Variants of a nanobody against a bacterial VOC domain-containing protein

The target was a bacterial VOC domain-containing protein, or possibly one domain of it: MPHPFHFAFHVLDLDESREFYSGALGATEGRSTETWVDFDFFGHQLSLHLGTPFTNEPTGKVGDHMVPMPHFGIVLPLEDWTALAGRLEERQTDFIIAPSVRFKGEPGEQWTMFFRDPSGNPIEVKGYADMDGVFAT

The starting binder was this nanobody: EVQLVESGGGVVQPGGSLRLSCAASGFTISKYAMSWVRQAPGKGPEWVSSILMMLGEALYADSVKGRFTISRDNSKNTLYLQMNSLRPEDTALYYCAKEPIHRGPFDYSSQGTLVTVSS

Folding the sequences together gives this model.
């Protein structure tokens, strides 16, 4: 059993964040109080706390894009990435990077999408047809 | 009312080809991710292929990549699956779906279209 990753960050509104993380991203809500809520995010723990979100700046160069730094996310099997991308498109998500493919035909071939949660926290979700390729050289 | 009607299935020998169609009504297919899903006897649903709105190319399960091609004709509001080099393990009931793959219930109100690959 893999060891779940844990990440905690601030959001501006818990109920709005619940709708996004459960409704759009498909995370499962765990424990909560009036000031925080936990999610099972594909087997990893996200802990959302009311507060001012961390500072991020568009300083990460990824191909022709400048993406927010820092950001967080997850790598999924392509089937799961595809299902999530479809849900986010249907919800008319404002993508920083719309669903796209990188390194096509190479060992590191990956699908990616980049967006913000309702509080402006930057999220990248990657997909691989073969998960052995996540660390390919 | 959203409706999807699959057709084009049949019996074919290994190595053969079939083209499945999915006529959509009640919505515009170009505004949604569209998928093909199949269910073999005694097995759960299996994702086959999807077209997304924003990605310029289609996505395929490894088991069908290189043999199957998903496409859509927006003027006919119809989704297609071209299946080449068919194998016995491709035998299944094929459905199209307005949503891509999900871990929840599919809308099985449609009949699907049966593909049988056998000698």
């Amino acid at each position: 059993m893999p060891h779940p990753f844990h990440f905690a960050f601030h959001v501006l509104d818990l109920d709005e964040s619940r709708e996004f993380y459960s409704g759009a991203l498909g995370a499962t809500e765990g424990r909560s109080t009036e000031t925080w809520v936990d999610f099972d995010f594909f087997g990893h723990q996200l802990s959302l706390h009311l507060g001012t979100p961390f500072t991020n700046e568009p300083t990460g160069k990824v191909g022709d894009h400048m993406v927010p730094m820092p950001h967080f996310g997850i790598v999924l099997p392509l089937e799961d990435w595809t299902a999530l991308a479809g849900r986010l498109e249907e919800r008319q998500t404002d993508f920083i990077i719309a669903p796209s493919v990188r390194f096509k035909g190479e060992p590191g071939e990956q699908w990616t999408m980049f967006f913000r949660d309702p509080s402006g926290n930057p999220i990248e979700v990657k997909g691989y047809a073969d998960m052995d390729g996540v660390f390919a050289t | 009312e959203v409706q999807l009607v699959e057709s084009g299935g049949g019996v074919v020998q290994p190595g053969g080809s079939l083209r499945l169609s999915c006529a959509a009504s009640g919505f515009t297919i170009s505004k949604y991710a569209m998928s093909w899903v199949r269910q073999a006897p005694g097995k759960g649903p299996e994702w086959v292929s999807s077209i997304l709105m924003m990605l310029g190319e289609a996505l395929y399960a490894d088991s069908v990549k290189g043999r199957f091609t998903i496409s859509r004709d927006n003027s006919k509001n119809t989704l297609y699956l071209q299946m080449n080099s068919l194998r016995p393990e491709d035998t299944a009931l094929y459905y199209c779906a307005k949503e891509p793959i999900h871990r929840g219930p599919f809308d099985y109100s449609s009949q699907g279209t049966l593909v049988t690959v056998s000698s």

The site combined a target helix, around Leu78 to Glu89, with nearby strands and loops carrying Phe95, Pro99, Lys104, Glu109 and Trp111. Residues are numbered sequentially along each chain, without an antibody scheme. All structures and binding outcomes here were computed, and none was measured. Each variant was compared with the reference, meaning the best design up to that point.

1. With P100Y, the binder was predicted to hold the target far less firmly. The binder's Pro100 had rested against Thr82 and Ala83 on the target helix, and with tyrosine there, no reliable complex emerged. A large aromatic ring probably could not fit so close to the helix.

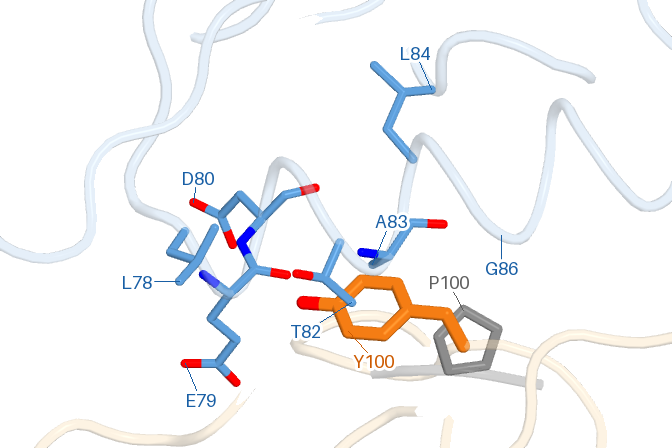
P100Y beside target Thr82 and Ala83, with the old side chain in gray, the new one in orange and target residues in blue. Here and below, any dashes link polar atoms that lie close in one sampled model; a bond that most other predictions lack is treated as absent in the text.

2. The Y32P/L52F/K98T variant bound much worse in the prediction. The binder's Tyr32 had lain against target Glu90, which Lys98 only grazed, while Leu52 had met target Trp81. The variant could not be placed with confidence. Proline may have distorted its loop, or phenylalanine crowded Trp81, but the effects could not be separated.

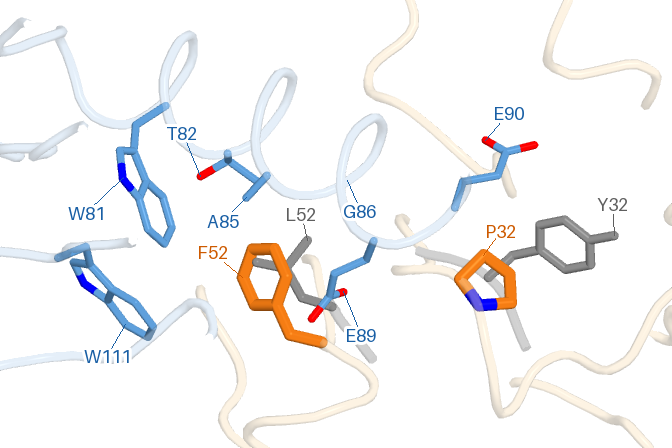
L52F and Y32P, with target residues including Trp81, Glu89 and Glu90.

3. With M54V/L59K/R103H, the modelled binder gripped the target far worse. Its Met54 had touched target Glu89, Phe95, Ala98 and Pro99, its Leu59 had sat against Leu78, Trp81 and Trp111, and its Arg103 had formed a salt bridge with Asp80. Two largely hydrophobic contacts and a charge pair were thus at risk together, and no convincing binding mode remained.

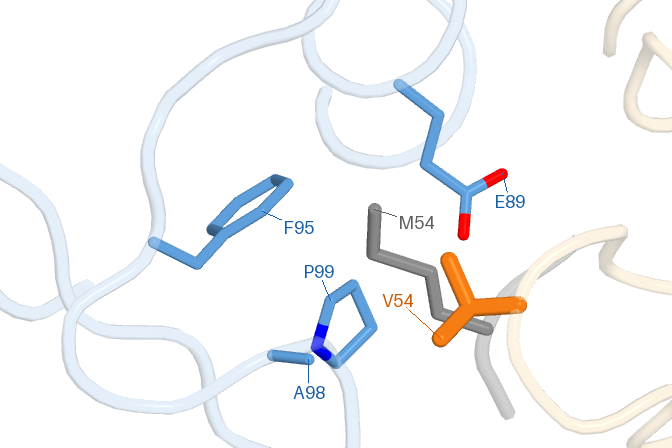
M54V among target Glu89, Phe95, Ala98 and Pro99.

4. What A33N did to predicted binding was reduce it sharply. The binder's Ala33 had only brushed target Gly86 and Glu89, yet asparagine left the complex uncertain. Glycine lets a partner approach a helix closely, so there may have been little room for a larger, polar side chain.

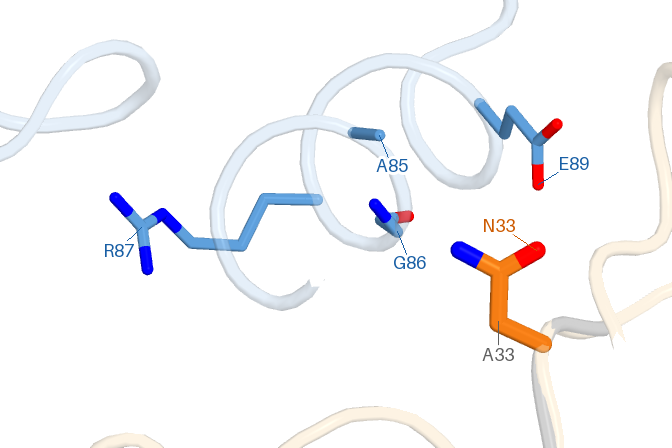
A33N near target Ala85, Gly86, Arg87 and Glu89.

5. With L59K alone, the binder was expected to hold the target much less firmly. Its Leu59 had occupied the patch formed by target Leu78, Trp81 and Trp111, and lysine gave no dependable arrangement. The likely reason was the cost of burying a charge among nonpolar groups. This mutation could have been enough to explain variant 3, leaving the other two changes there unjudged.

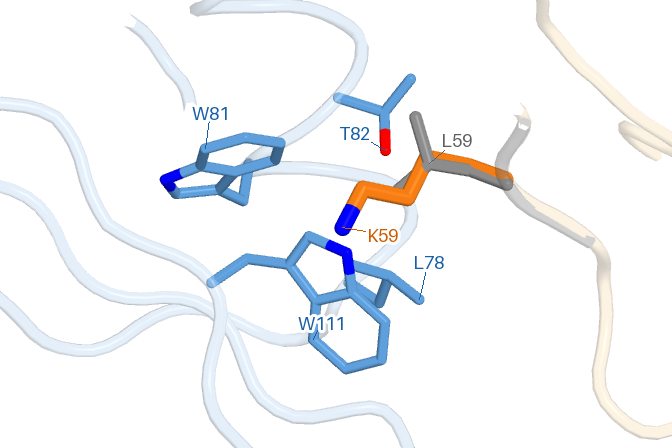
L59K with target Leu78, Trp81, Thr82 and Trp111.

6. The P100V variant bound about equally, according to the prediction. Valine kept proline's contacts with target Thr82 and Ala83. Set beside tyrosine, this suggested that compact size mattered more than the proline ring itself. The reference stayed unchanged.

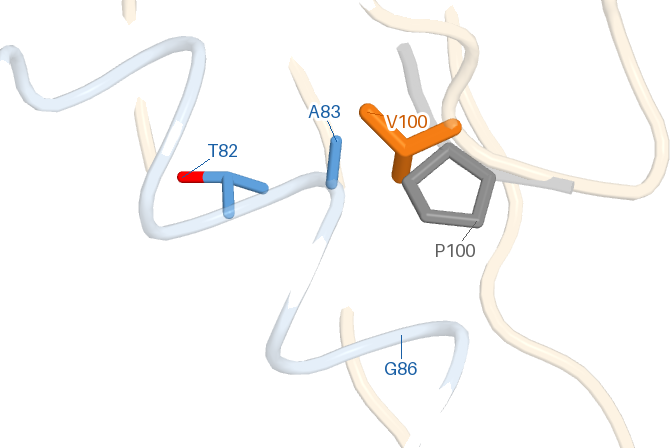
P100V next to target Thr82, Ala83 and Gly86.

7. With M53H/L59W/I101H, the binder's computed grip was far worse. Its Met53 had touched target Glu89 and hydrogen-bonded to it through the backbone, while Ile101 had scarcely reached target Glu79. No trustworthy complex showed the new contacts. Tryptophan at binder position 59 was hydrophobic but perhaps too bulky for the patch around target Trp81, although either histidine could also have been responsible.

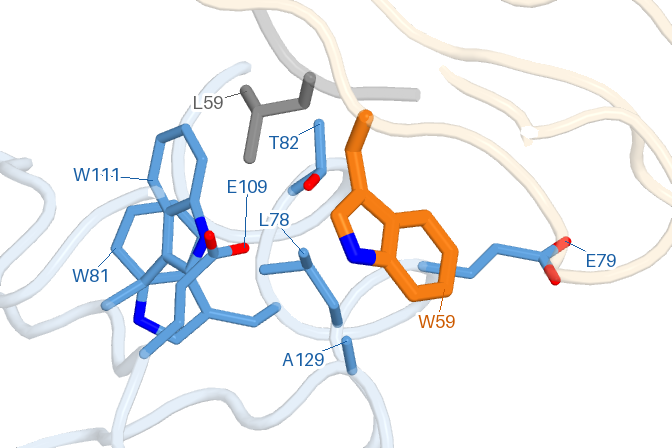
L59W with target residues including Leu78, Trp81 and Trp111.

8. What M54L did to predicted binding was essentially nothing. Leucine retained the backbone hydrogen bond to target Glu89 and the packing against Glu89, Phe95, Ala98 and Pro99. Elsewhere, binder Glu99 came into contact with target Glu90. The two similarly sized hydrophobic residues seemed interchangeable here, and methionine was kept.

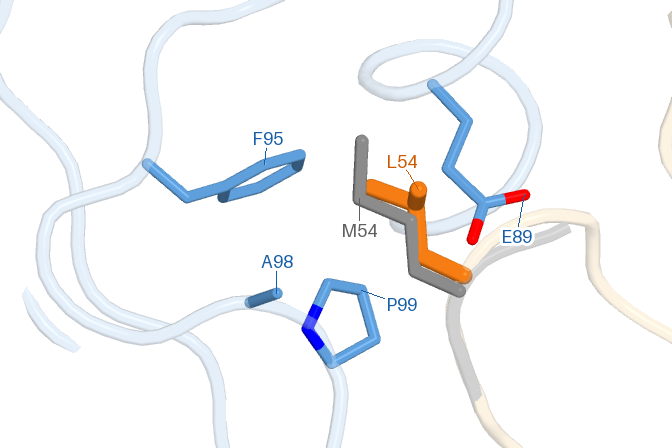
M54L among target Glu89, Phe95, Ala98 and Pro99.

9. With L52E/E57R/P100V, the binder held the target far less firmly in the model. Glutamate put a charge where binder Leu52 had met target Trp81, and arginine reversed the charge of binder Glu57, the salt-bridge partner of target Lys104. No clear docking survived. Since P100V alone had been tolerated, suspicion fell on those two changes.

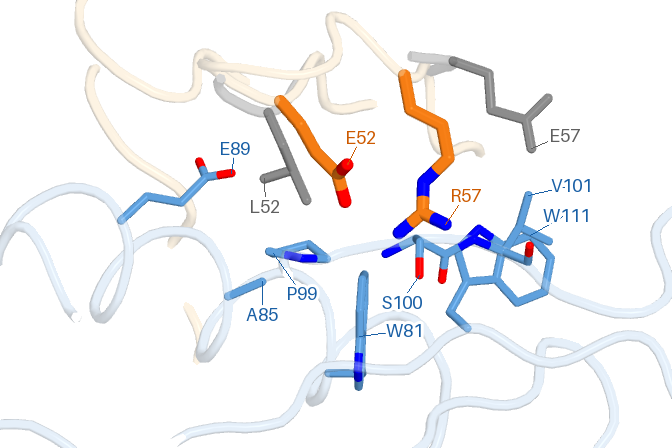
L52E and E57R, with target residues including Trp81, Pro99 and Trp111.

10. The L55M/E57Y/P100W variant was predicted to bind much worse. The binder's Leu55 had leaned on target Pro99 and Ser100, and the new complex was too uncertain to read. Tyrosine removed the charge paired with target Lys104, and tryptophan brought bulk back to binder position 100, recalling variant 1. Both were plausible causes, but neither was isolated.

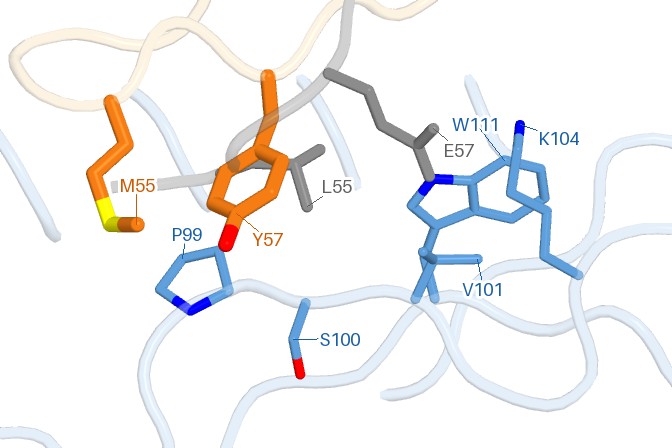
E57Y and L55M near target Pro99, Ser100, Lys104 and Trp111.

11. With L52G, the modelled grip was far worse. Glycine removed the binder side chain that had packed against target Trp81, and the binder found no well-defined position. The loss of that hydrophobic contact, perhaps with added backbone flexibility, was the likely cause.

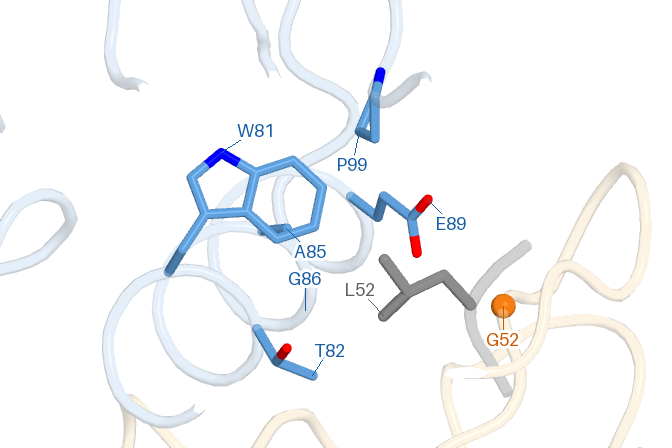
L52G with target residues including Trp81, Ala85 and Glu89.

12. What A58G did to predicted binding was improve it. Neither alanine nor glycine at this binder position touched the target consistently. However, neighboring Leu59 gained a contact with target Thr82, and binder Ile101 settled against Thr82 and Ala83. Glycine may have acted indirectly, letting the binder seat itself more closely on the helix. This variant became the reference.

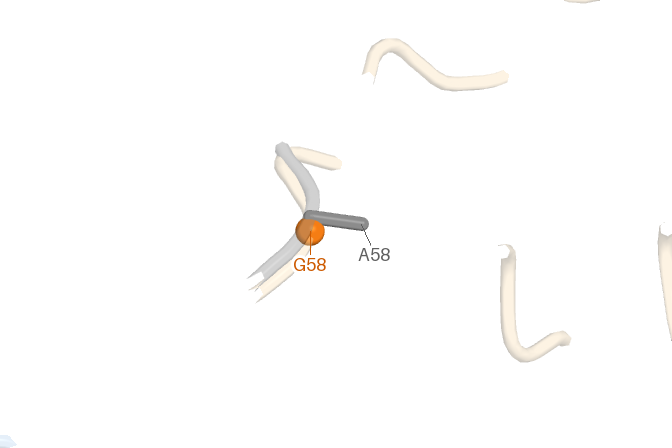
A58G in the binder, with no target residue near enough to be drawn.

13. With A33H/M53Y/R103Y, the binder was expected to hold the target much less firmly. In the new reference, its Arg103 had formed salt bridges with target Glu79 and Asp80, which tyrosine could not replace. Rings also arrived at binder position 33, near target Gly86, and at position 53, against Glu89. No credible complex resulted, and crowding, lost charge or both may have contributed.

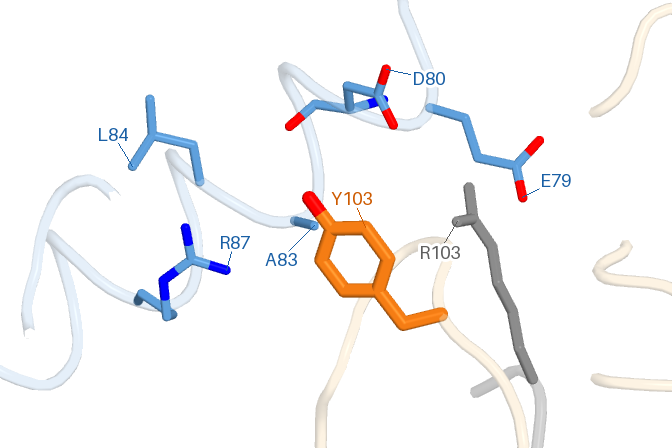
R103Y with target residues including Glu79, Asp80 and Ala83.

14. The I101G variant bound better in the prediction. The binder's Ile101 had touched target Glu79, Thr82 and Ala83, whereas glycine made no lasting contact, so the contacts did not explain the gain. The reference now carried A58G/I101G.

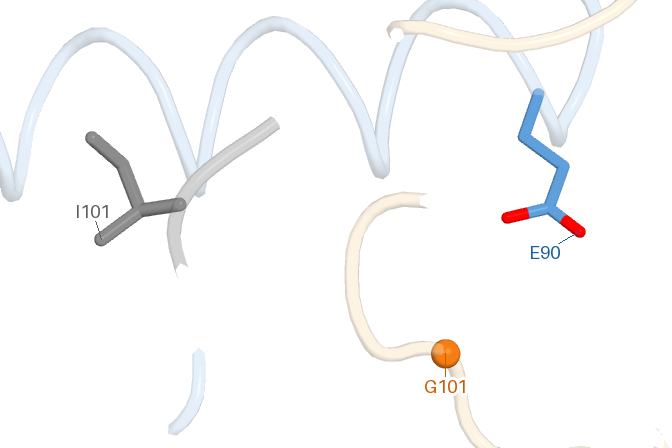
I101G, shown with target Glu90.

15. With L55I, the binder's computed grip was worse. Binder residue 55 traded target Ser100 for Trp111. The binder's Leu52 and Glu57 gained contacts with target Pro99 and Trp111, respectively, but its Met54 lost Pro99 and its Leu59 lost Thr82. Binder Asp62 also approached the like charge of target Asp130. Branching nearer the backbone may have shifted the packing unfavorably, and leucine stayed.

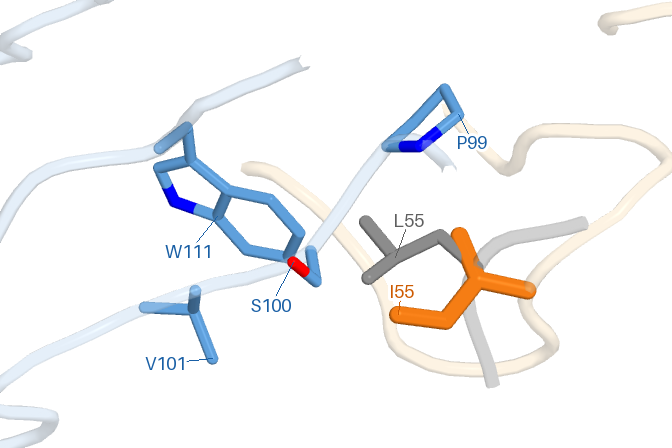
L55I beside target Pro99, Ser100, Val101 and Trp111.

16. What M53R/P100A/G101I did to predicted binding was improve it. The binder's Arg53 kept methionine's interactions with target Glu89 and added a hydrogen bond to that residue's backbone. Binder Ala100 touched target Thr82, where Pro100 had no longer made steady contact, and the restored Ile101 again met Glu79, Thr82 and Ala83. Binder Arg103 regained its salt bridge to target Asp80, while Leu52 lost a contact with target Ala85. No single mutation could take the credit, and all three were carried forward.

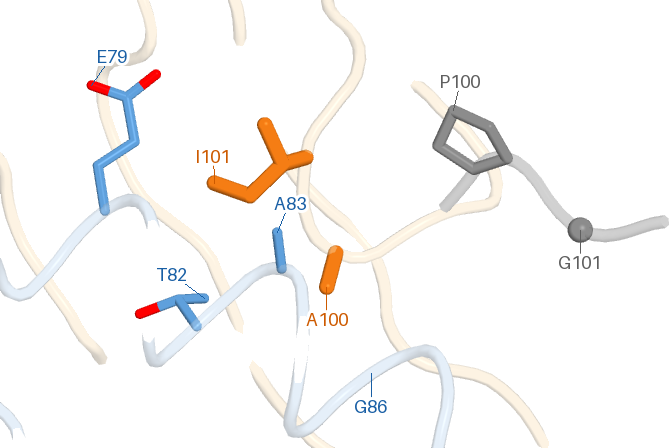
P100A and G101I with target Glu79, Thr82, Ala83 and Gly86.

The best design overall was variant 16, which differed from the start by M53R/A58G/P100A: EVQLVESGGGVVQPGGSLRLSCAASGFTISKYAMSWVRQAPGKGPEWVSSILRMLGEGLYADSVKGRFTISRDNSKNTLYLQMNSLRPEDTALYYCAKEAIHRGPFDYSSQGTLVTVSS

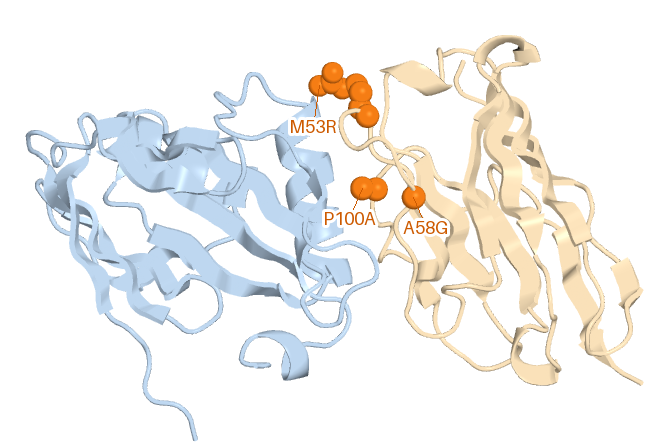
The whole final complex, with the target in pale blue, the binder in pale orange and side chains that differ from the start as orange spheres.

This design was predicted to bind far better than the start, with moderate confidence in its interface. The predictions favored a hydrophobic center, with binder Leu52 on target Trp81 and binder Leu59 among Leu78, Trp81 and Trp111. Methionine or leucine served at binder position 54, leucine was preferred to isoleucine at 55, and glycine to alanine at 58. Along the target helix, compact residues suited binder positions 33 and 100, while both glycine and isoleucine at 101 appeared in improved designs.

Around that center, the favored design hydrogen-bonded Arg53 to target Glu89 and paired binder Glu57 with Lys104, binder Lys65 with Glu109, and binder Arg103 with Glu79 and Asp80, though none of these was tested alone. The predictions argued most clearly against a larger polar residue at 33, loss of the side chain at 52, a positive charge at 59 and a large aromatic ring at 100.